A binder for this site on the DUF2917 domain-containing protein from Verrucomicrobiaceae faces a chemically mixed surface. Aromatic and aliphatic side chains offer places to shed water, but they lie among acidic and basic groups that are costly to bury without a partner. The binder here is an antibody Fv. All structures and effects on binding are inferred by computation; none has been observed.

Target sequence: MNPFVQVPAAFRRGKAPSMRLAYGQVFSRLLDASETLRFRVISGHLWITMEGRREDYHLSSGEILSMDGPGRLVAEGIEDGAVVEIA

Starting Fv: VH: QVQLVESGGGVVKPGGSLRVSCVVSGFTSDFGATHWVRQAPGKGLEWVSSINNIDGTTNYAESVKGRFTISRDNAKNSLYLQMNSLRAEDTAVYYCARGPFASIRNRFLYPWGQGTLVTVSS VL: QAVVTQPPSVSGAPGQRVIISCTGSGSNIGADYGVHWYQQLPGTAPKLLIYGNNYRRSGVPDRFSGSKSGTSASLAITGLQAEDEADYYCQSLDSSGNFVFGGGTKLTVL

Here is the predicted structure of the unmutated complex.
């Protein structure tokens, strides 16, 4: 039995395409209420905001976050940027 | 790695004009914002002006509004601060800095240049 | 008459813990704008230490930490070392979106 926490379904089989966000570079997407976007940080630092939410999310290497719409999501490379998988 | 180098400081008389410049290198994205922050000798940091790198929106501290103009030349990766009607209290080291701008909770200044000195003196 | 205030100076002996406060109002520190901290060594440009209230920039020793509560924020430095002697500034925004710095704190290591 593998003692590690299970990876969400979007990441279990092979890799989602990776994306590099340089420091200050953003990924932005308008989500409707039925959409979920999942992030896994491979390396670096990623800052995520969602329109209408009070909290921001800071992800470092190995961390995963799922964000449900509705609203505009913005993910931004921080410090030396980030390599992220988005599904 | 992003590097910022200021230039154009010098001695100028009250009422005069001066333009300081900041050349940005190593940065491949036009996202975020670029800023001028000044520090009078022996004093603290004072924000002067910002320009949003995406839409070009500018903001100014009240103390410089109407006298200073921030601008960019993307072809030269350069930021400028045109300073008119200079006063003795404008004497300071002028730093340029960059920073993220997407989240209002994350508007910090990194990296900074090393500054250029402007002295307004008779 | 800084809108955001810091003690003008603090001091401590090597190995001690010091706290530098950053006090404002509901329209700046007390709002959801985030508080950031900078170290400035003599004759040099400021250097980012802490962003977003409590996130330590990579390479900054873990003896530096930030926090925010109400209309006040704090930078704590534990295990004080001689090289920590510097000026420290907090920074946030005001309700107009303008950048606001605290007045600065000179840290002396005895």
């Amino acid at each position: 039995m593998n003692p590690f926490v299970q990876v969400p379904a979007a990441f279990r089989r092979g890799k989602a395409p990776s994306m590099r966000l340089a420091y200050g570079q953003v990924f932005s997407r308008l989500l409707d209420a039925s959409e979920t976007l999942r992030f896994r940080v491979i390396s670096g630092h990623l800052w995520i905001t969602m329109e209408g939410r009070r909290e921001d999310y800071h992800l470092s290497s190995g961390e995963i976050l799922s964000m449900d719409g509705p609203g505009r999501l913005v993910a931004e490379g921080i410090e030396d940027g980030a390599v992220v998988e988005i599904a | 790695q992003v590097q910022l180098v200021e230039s154009g400081g010098g001695v100028v008389k009250p009422g005069g004009s001066l333009r300081v410049s900041c050349v940005v290198s190593g940065f491949t994205s036009d996202f975020g914002a670029t800023h001028w922050v000044r520090q009078a000798p022996g004093k603290g940091l004072e924000w002067v002006s910002s320009i949003n790198n995406i839409d070009g929106t500018t903001n100014y501290a009240e103390s410089v509004k109407g006298r200073f103009t921030i601008s960019r030349d993307n072809a030269k990766n350069s930021l400028y601060l045109q300073m008119n009607s200079l006063r003795a209290e404008d004497t300071a080291v002028y730093y340029c800095a960059r920073g993220p701008f997407a989240s209002i909770r994350n508007r910090f200044l990194y990296p900074w240049g090393q500054g250029t000195l402007v002295t307004v003196s008779s | 008459q800084a809108v955001v205030t810091q003690p003008p100076s603090v001091s401590g002996a090597p190995g001690q813990r010091v706290i530098i406060s950053c006090t404002g109002s509901g329209s700046n520190i007390g709002a959801d704008y985030g508080v950031h901290w900078y170290q400035q060594l003599p004759g040099t440009a400021p250097k980012l230490l802490i962003y977003g209230n409590n996130y330590r920039r990579s390479g900054v020793p873990d003896r530096f930490s930030g926090s925010k509560s109400g209309t006040s924020a704090s930078l704590a430095i534990t295990g004080l070392q001689a090289e920590d002697e510097a000026d420290y500034y907090c920074q946030s925004l005001d309700s107009s979106g303008n950048f606001v710095f605290g007045g600065g704190t000179k840290l002396t290591v005895l």

Numbering is sequential along each chain. H: and L: mark the antibody's heavy and light chains, and target residues carry no prefix. Each variant is compared with the reference, the best design up to that point, which changes only when a variant is carried forward.

L:S58E, in CDR-L2, is predicted to leave binding essentially unchanged, and the starting design remains the reference. Glutamate keeps the serine's hydrogen bond to His45 and its backbone bond to Glu79, but the side-chain bond to Glu79 gives way to neighbouring negative charges, at no evident net cost.

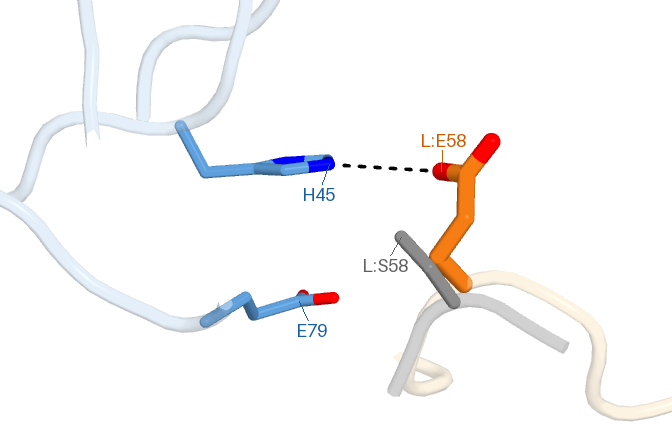
L:S58E beside His45 and Glu79, with the old side chain gray, the new one orange and target residues blue. Each close-up shows one of several predicted models, with close polar atoms joined by dashes; the description keeps to bonds found in a majority of the models.

H:R105F, in CDR-H3, is predicted to diminish binding sharply. The arginine lies against Asp56 and forms a salt bridge with it. Phenylalanine offers this charged loop no polar partner, a likely handicap, although the variant cannot be placed reliably.

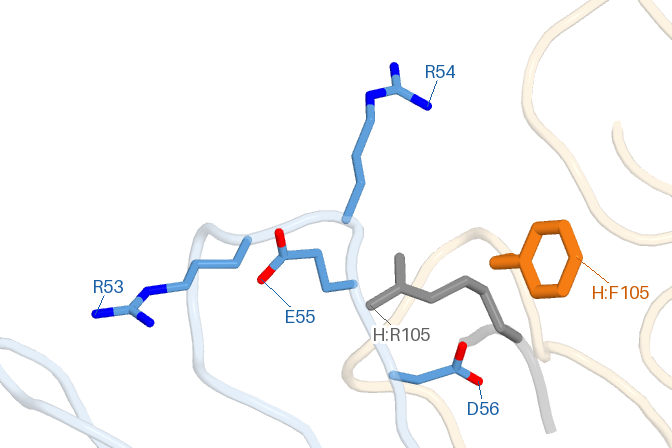
H:R105F with Arg53, Arg54, Glu55 and Asp56.

Nearby, H:S103D is predicted to diminish binding. The serine hydrogen-bonds to Asp56, and aspartate would probably put a repelling carboxylate in place of that donor. The new pose is uncertain.

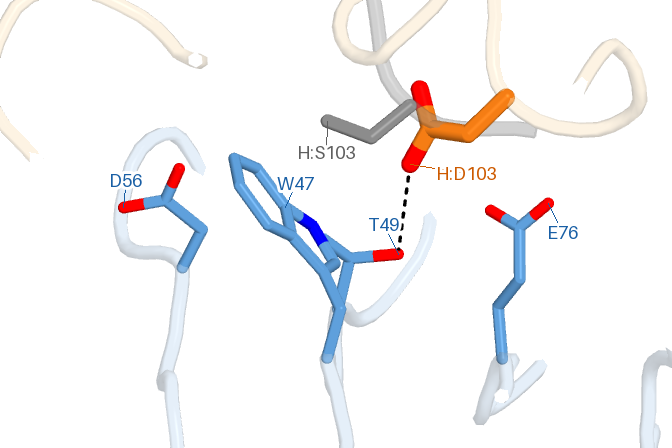
H:S103D with Trp47, Thr49, Asp56 and Glu76.

With H:S29I, in CDR-H1, predicted binding also diminishes. Serine only grazes Gly24 and Gln25. A larger, branched side chain may crowd this strand, but no dependable pose is available to check.

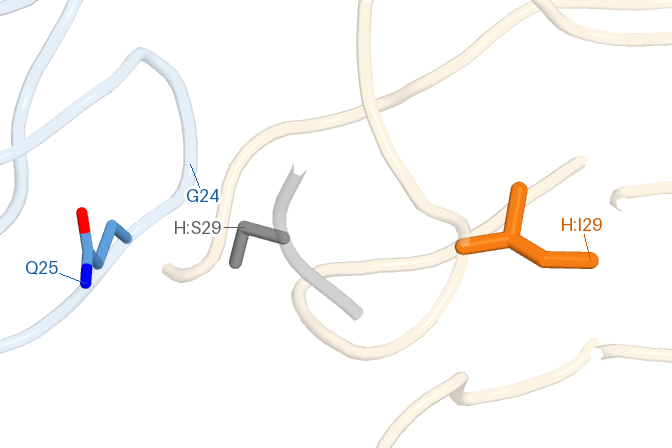
H:S29I overlaid on the reference pose near Gly24 and Gln25.

H:F31H, H:G99E and H:F108V together are predicted to diminish binding. H:Phe31 rests on Gly24, Gln25 and Val26, H:Phe108 rests on Tyr23, and H:Gly99 just reaches that tyrosine. Reduced nonpolar cover is a plausible cause, but the pose is unresolved and the replacements cannot be separated.

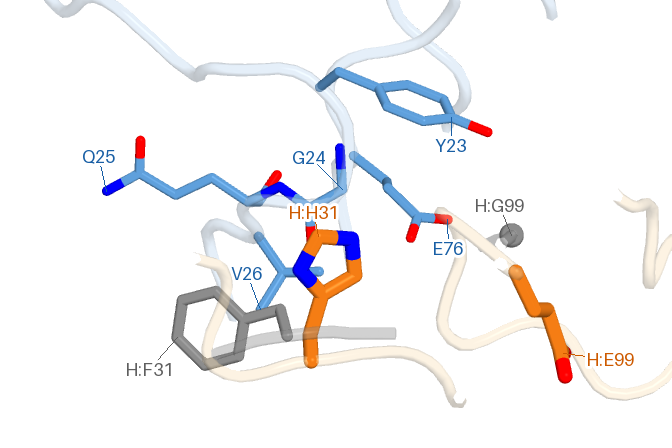
H:F31H and H:G99E overlaid on the reference pose near Tyr23, Gly24, Gln25, Val26 and Glu76.

For H:R105N, the prediction is greatly diminished binding, again with no trustworthy pose. Asparagine is polar, but short and neutral. Taken with phenylalanine, it suggests that the arginine's reach or charge matters beside Asp56.

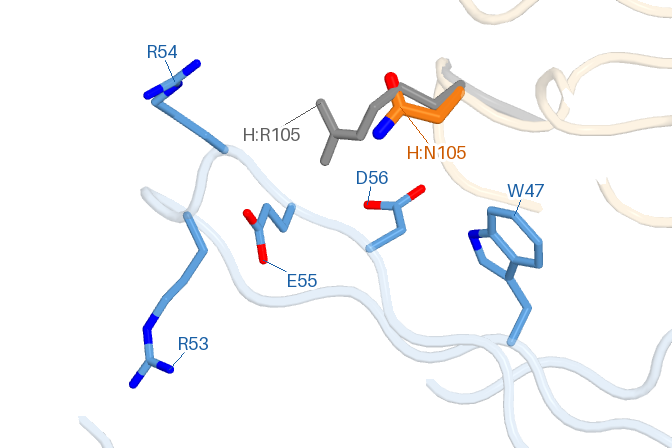
H:R105N overlaid on the reference pose near Arg54, Glu55 and Asp56.

L:G52A, in CDR-L2, is predicted to boost binding and becomes the reference. Glycine makes no persistent contact, whereas the alanine methyl group meets Trp47. CDR-H3 also adjusts: the backbones of H:Phe101 and H:Ala102 gain hydrogen bonds to Glu76, H:Arg105 settles against Arg54, and H:Pro100 leaves Ile78. A small nonpolar addition thus appears to improve the fit beyond its own position.

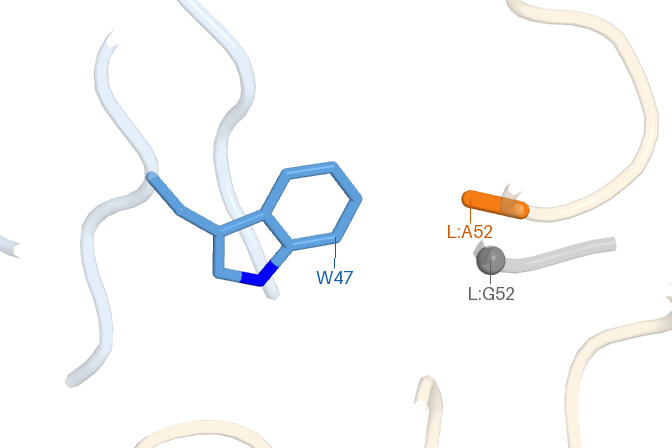
L:G52A beside Trp47.

The CDR-H1 pair H:D30P and H:F31Y is predicted to boost binding further and is carried forward. Position 30 makes no lasting contact as either residue, while the ring at 31 moves from Gly24 and Gln25 to Val26. Proline may stiffen the loop and tyrosine may suit the valine's surroundings, but neither is tested alone.

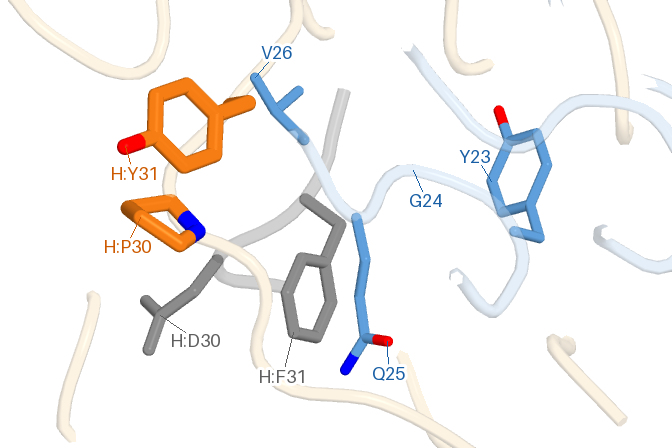
H:D30P and H:F31Y with Tyr23, Gly24, Gln25 and Val26.

Combining H:F27L, H:T28D and H:P100Q boosts predicted binding and gives the next reference. Leucine preserves the phenylalanine's packing on Tyr23. Where threonine had no regular partner, aspartate hydrogen-bonds to Gln25 through backbone and side chain, and glutamine lies against Glu76, which proline only brushed. The added polar contacts plausibly help, though the gain belongs to the set.

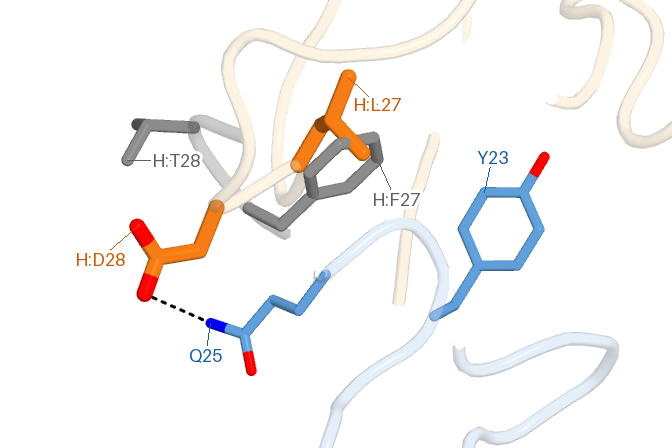
H:F27L and H:T28D with Tyr23 and Gln25.

H:N106T with H:Y110D, both in CDR-H3, is predicted to diminish binding severely. Threonine keeps the asparagine's contact with Trp47 but not its hydrogen bond to Asp56. Aspartate gives up the tyrosine's packing on Tyr23 and Glu79 and its backbone bond to Tyr23. H:Leu27 and H:Asp28 also lose their partners, and new salt bridges from L:Arg57 to Glu79 and Asp80 evidently do not compensate.

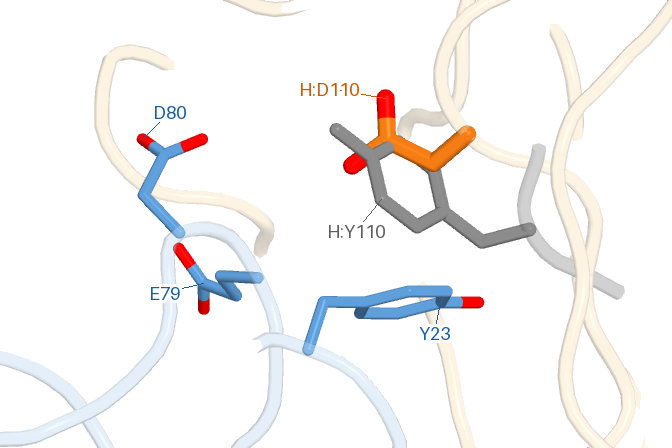
H:Y110D with Tyr23, Glu79 and Asp80.

The set H:F101R, H:F108Y and L:G34S is predicted to diminish binding. H:Phe101 covers Val26 and Val74; arginine keeps Val74 and the backbone bond to Glu76 but loses Val26. The new H:Tyr108 only skims Ile78, and L:Ser34 has no stable contact. H:Ala102 also loses its bond to Thr49, and H:Ser103 leaves Trp47. A charged group on the valine patch is a likely, but unisolated, cause.

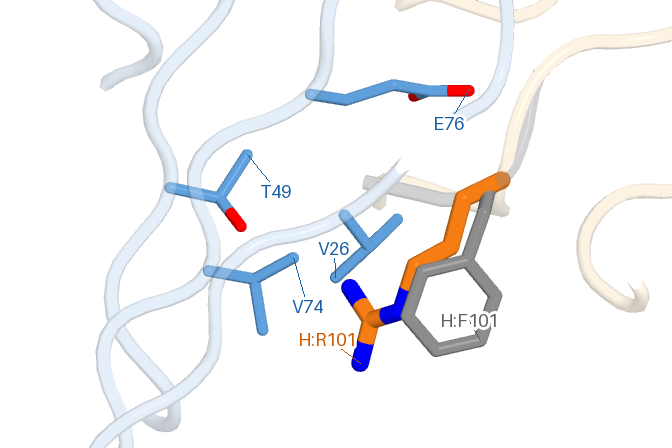
H:F101R with Val26, Thr49, Val74 and Glu76.

Predicted binding diminishes steeply with H:I54E, H:F101R and H:N106T. The CDR-H2 position 54 stays clear of the target. Arginine now leaves both valines and scarcely reaches Glu76, while threonine touches Trp47 and Ile78 without bonding to Asp56. H:Val2 and H:Leu27 release Tyr23, so the disturbance seems to spread beyond CDR-H3.

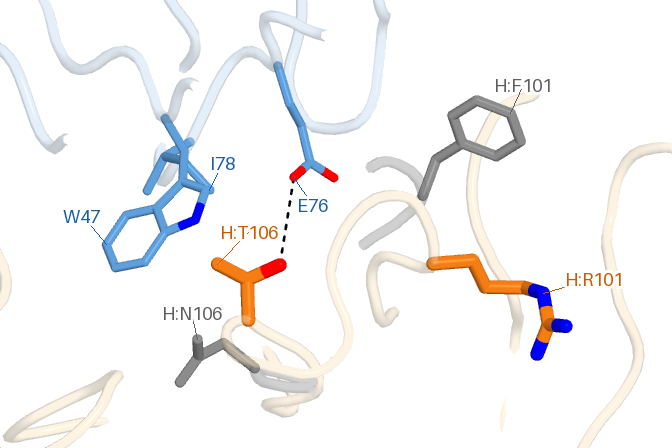
H:N106T and H:F101R near Trp47, Glu76 and Ile78, with the old binder overlaid on the new pose.

H:F101R, H:N106T and H:Y110D together are likewise predicted to diminish binding greatly. Positions 101 and 110 lose all sustained contact, and threonine retains only Trp47. The antibody shifts, and H:Asp28 forms a salt bridge with Arg20, apparently a poor exchange for the aromatic packing and the bond to Asp56.

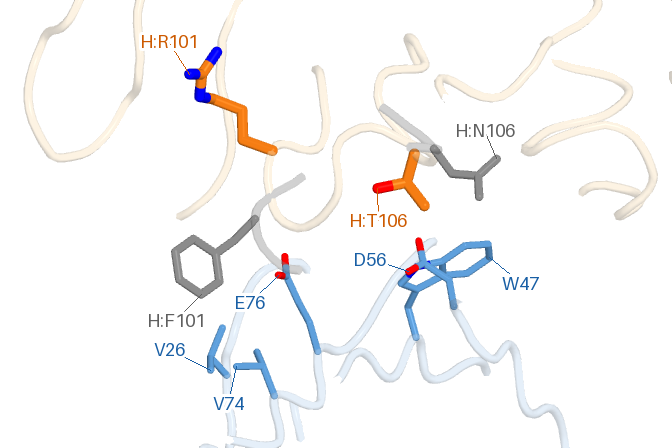
H:N106T and H:F101R with Val26, Trp47, Asp56, Val74 and Glu76.

In CDR-L2, L:A52N, L:Y55W and L:R56E are jointly predicted to diminish binding. Asparagine adds His58 to the alanine's contact with Trp47, whereas tryptophan keeps the tyrosine's contact with His58 but trades Trp47 for His45. Position 56 remains at the fringe of Glu79, now with a like charge. Extra bulk or repulsion could be responsible; the contacts do not decide.

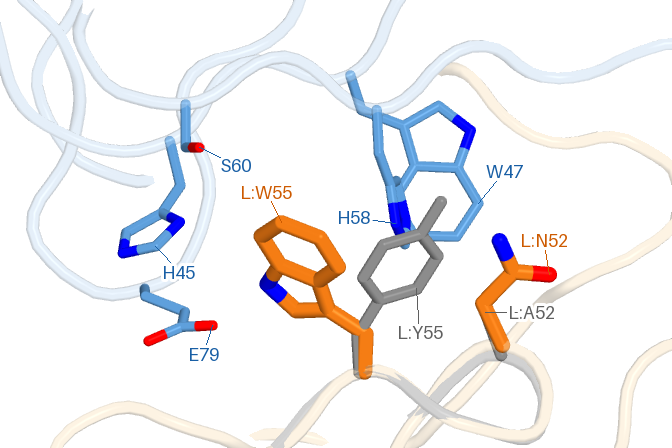
L:Y55W and L:A52N with His45, Trp47, His58, Ser60 and Glu79.

Pairing H:Y110D with L:G34S is predicted to diminish binding substantially. Aspartate keeps the backbone bond to Tyr23 but none of the ring's packing on Tyr23 and Glu79, and H:Ala102 disengages from Glu76. Since the CDR-L1 serine makes no consistent contact, the missing ring is the likelier cause, though an indirect effect remains possible.

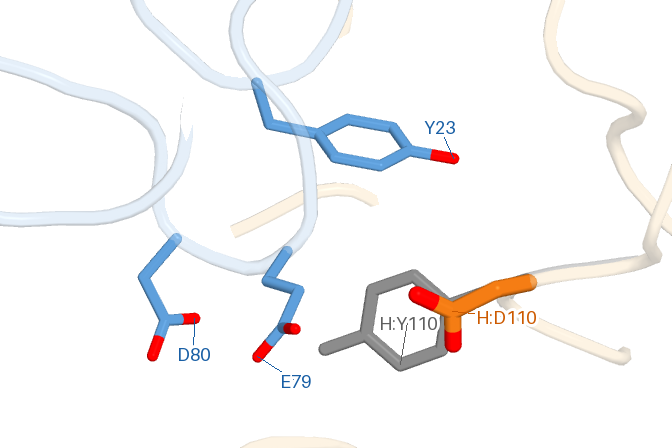
H:Y110D near Tyr23, Glu79 and Asp80.

H:N106T alone is predicted to diminish binding strongly. Contact with Trp47 survives, but the hydrogen bond to Asp56 disappears, as do the contacts of H:Val2 and H:Leu27 with Tyr23 and the backbone bond of H:Asp28 to Gln25. The asparagine amide probably helps set the whole pose in a way that a shorter, branched side chain cannot. This replacement could by itself account for the large losses in the combinations containing it.

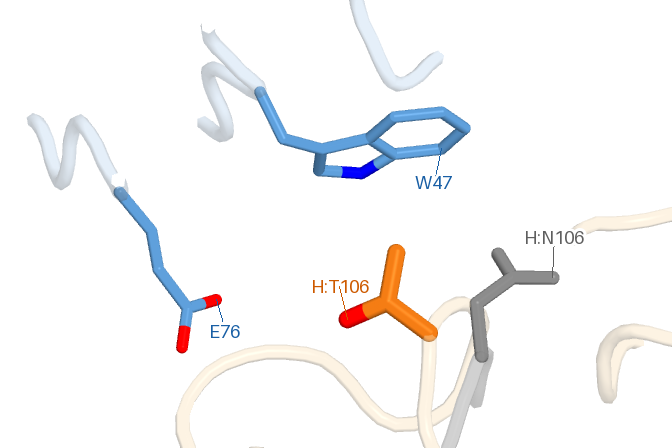
H:N106T near Trp47 and Glu76, with the old binder overlaid on the new pose.

H:Y31R is predicted to diminish binding. Arginine still lies on Val26, but H:Asp28 loses its bonds to Gln25, and H:Ser29 its bond to the Gly24 backbone. The tyrosine ring may therefore help hold CDR-H1 in position.

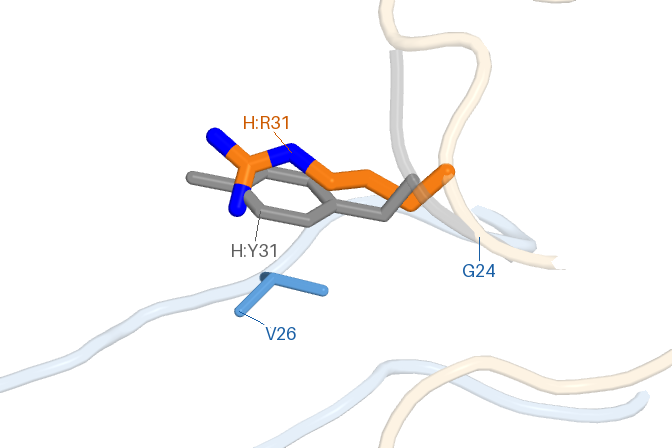
H:Y31R with Gly24 and Val26.

With H:D28Y, H:S103Y and L:R57E, binding is predicted to diminish drastically. The replacements remove the aspartate that bonds to Gln25, put a bulky ring where serine fits against Trp47 and bonds to Asp56, and introduce an acid near Glu79. Any of these could matter, and the pose is too uncertain to say which.

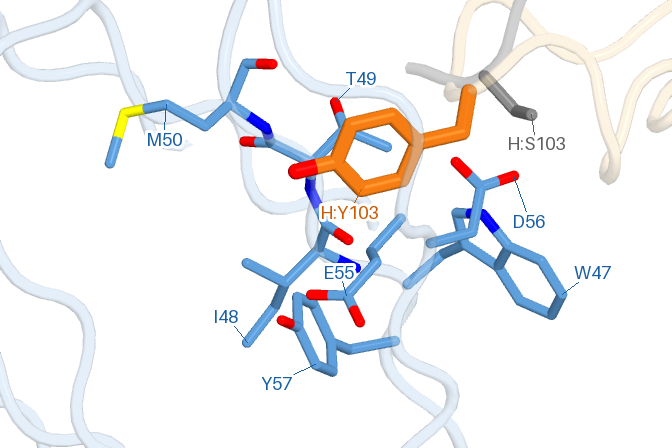
H:S103Y overlaid on the reference pose near Trp47, Thr49, Glu55 and Asp56.

The best design overall carries L:G52A, H:D30P, H:F31Y, H:F27L, H:T28D and H:P100Q. It is predicted to bind far better than the start, with a confidently modelled interface.

Final Fv: VH: QVQLVESGGGVVKPGGSLRVSCVVSGLDSPYGATHWVRQAPGKGLEWVSSINNIDGTTNYAESVKGRFTISRDNAKNSLYLQMNSLRAEDTAVYYCARGQFASIRNRFLYPWGQGTLVTVSS VL: QAVVTQPPSVSGAPGQRVIISCTGSGSNIGADYGVHWYQQLPGTAPKLLIYANNYRRSGVPDRFSGSKSGTSASLAITGLQAEDEADYYCQSLDSSGNFVFGGGTKLTVL

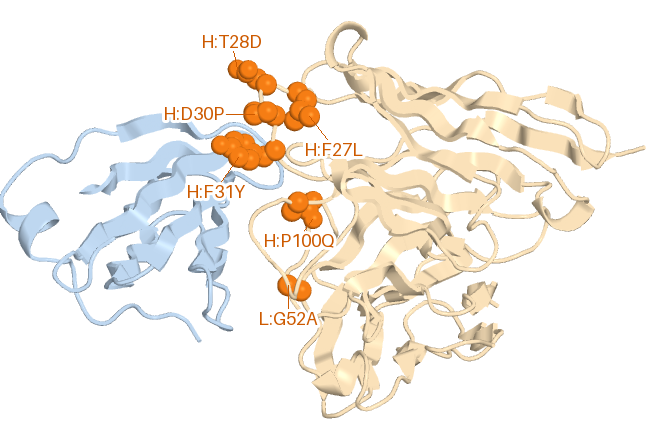
The final complex, with the target pale blue, the binder pale orange and the side chains that differ from the start as orange spheres.

The predictions favor a binder that covers this target's nonpolar patches and pairs the polar groups between them. Tyr23 is enclosed by H:Tyr110, H:Leu27 and their neighbours, Val26 and Val74 take the rings of H:Tyr31 and H:Phe101, and Trp47 takes the small L:Ala52 alongside L:Tyr51 and L:Tyr55. Asp56 is best served by compact hydrogen-bond donors, H:Asn106 and H:Ser103. Arginine is preferred at H:105, although in the final model it bonds to the Arg54 backbone instead of bridging to Asp56. H:Asp28 and H:Ser29 secure Gln25 and Gly24, the CDR-H3 backbone engages Glu76, and L:58 accepts serine or glutamate beside His45 and Glu79.

The predictions disfavor threonine at H:106, an acid at H:103, isoleucine at H:29, arginine at H:31, and phenylalanine or asparagine at H:105. On the weaker evidence of combined replacements, they also argue against exchanging the rings at H:101 and H:110 for charged side chains.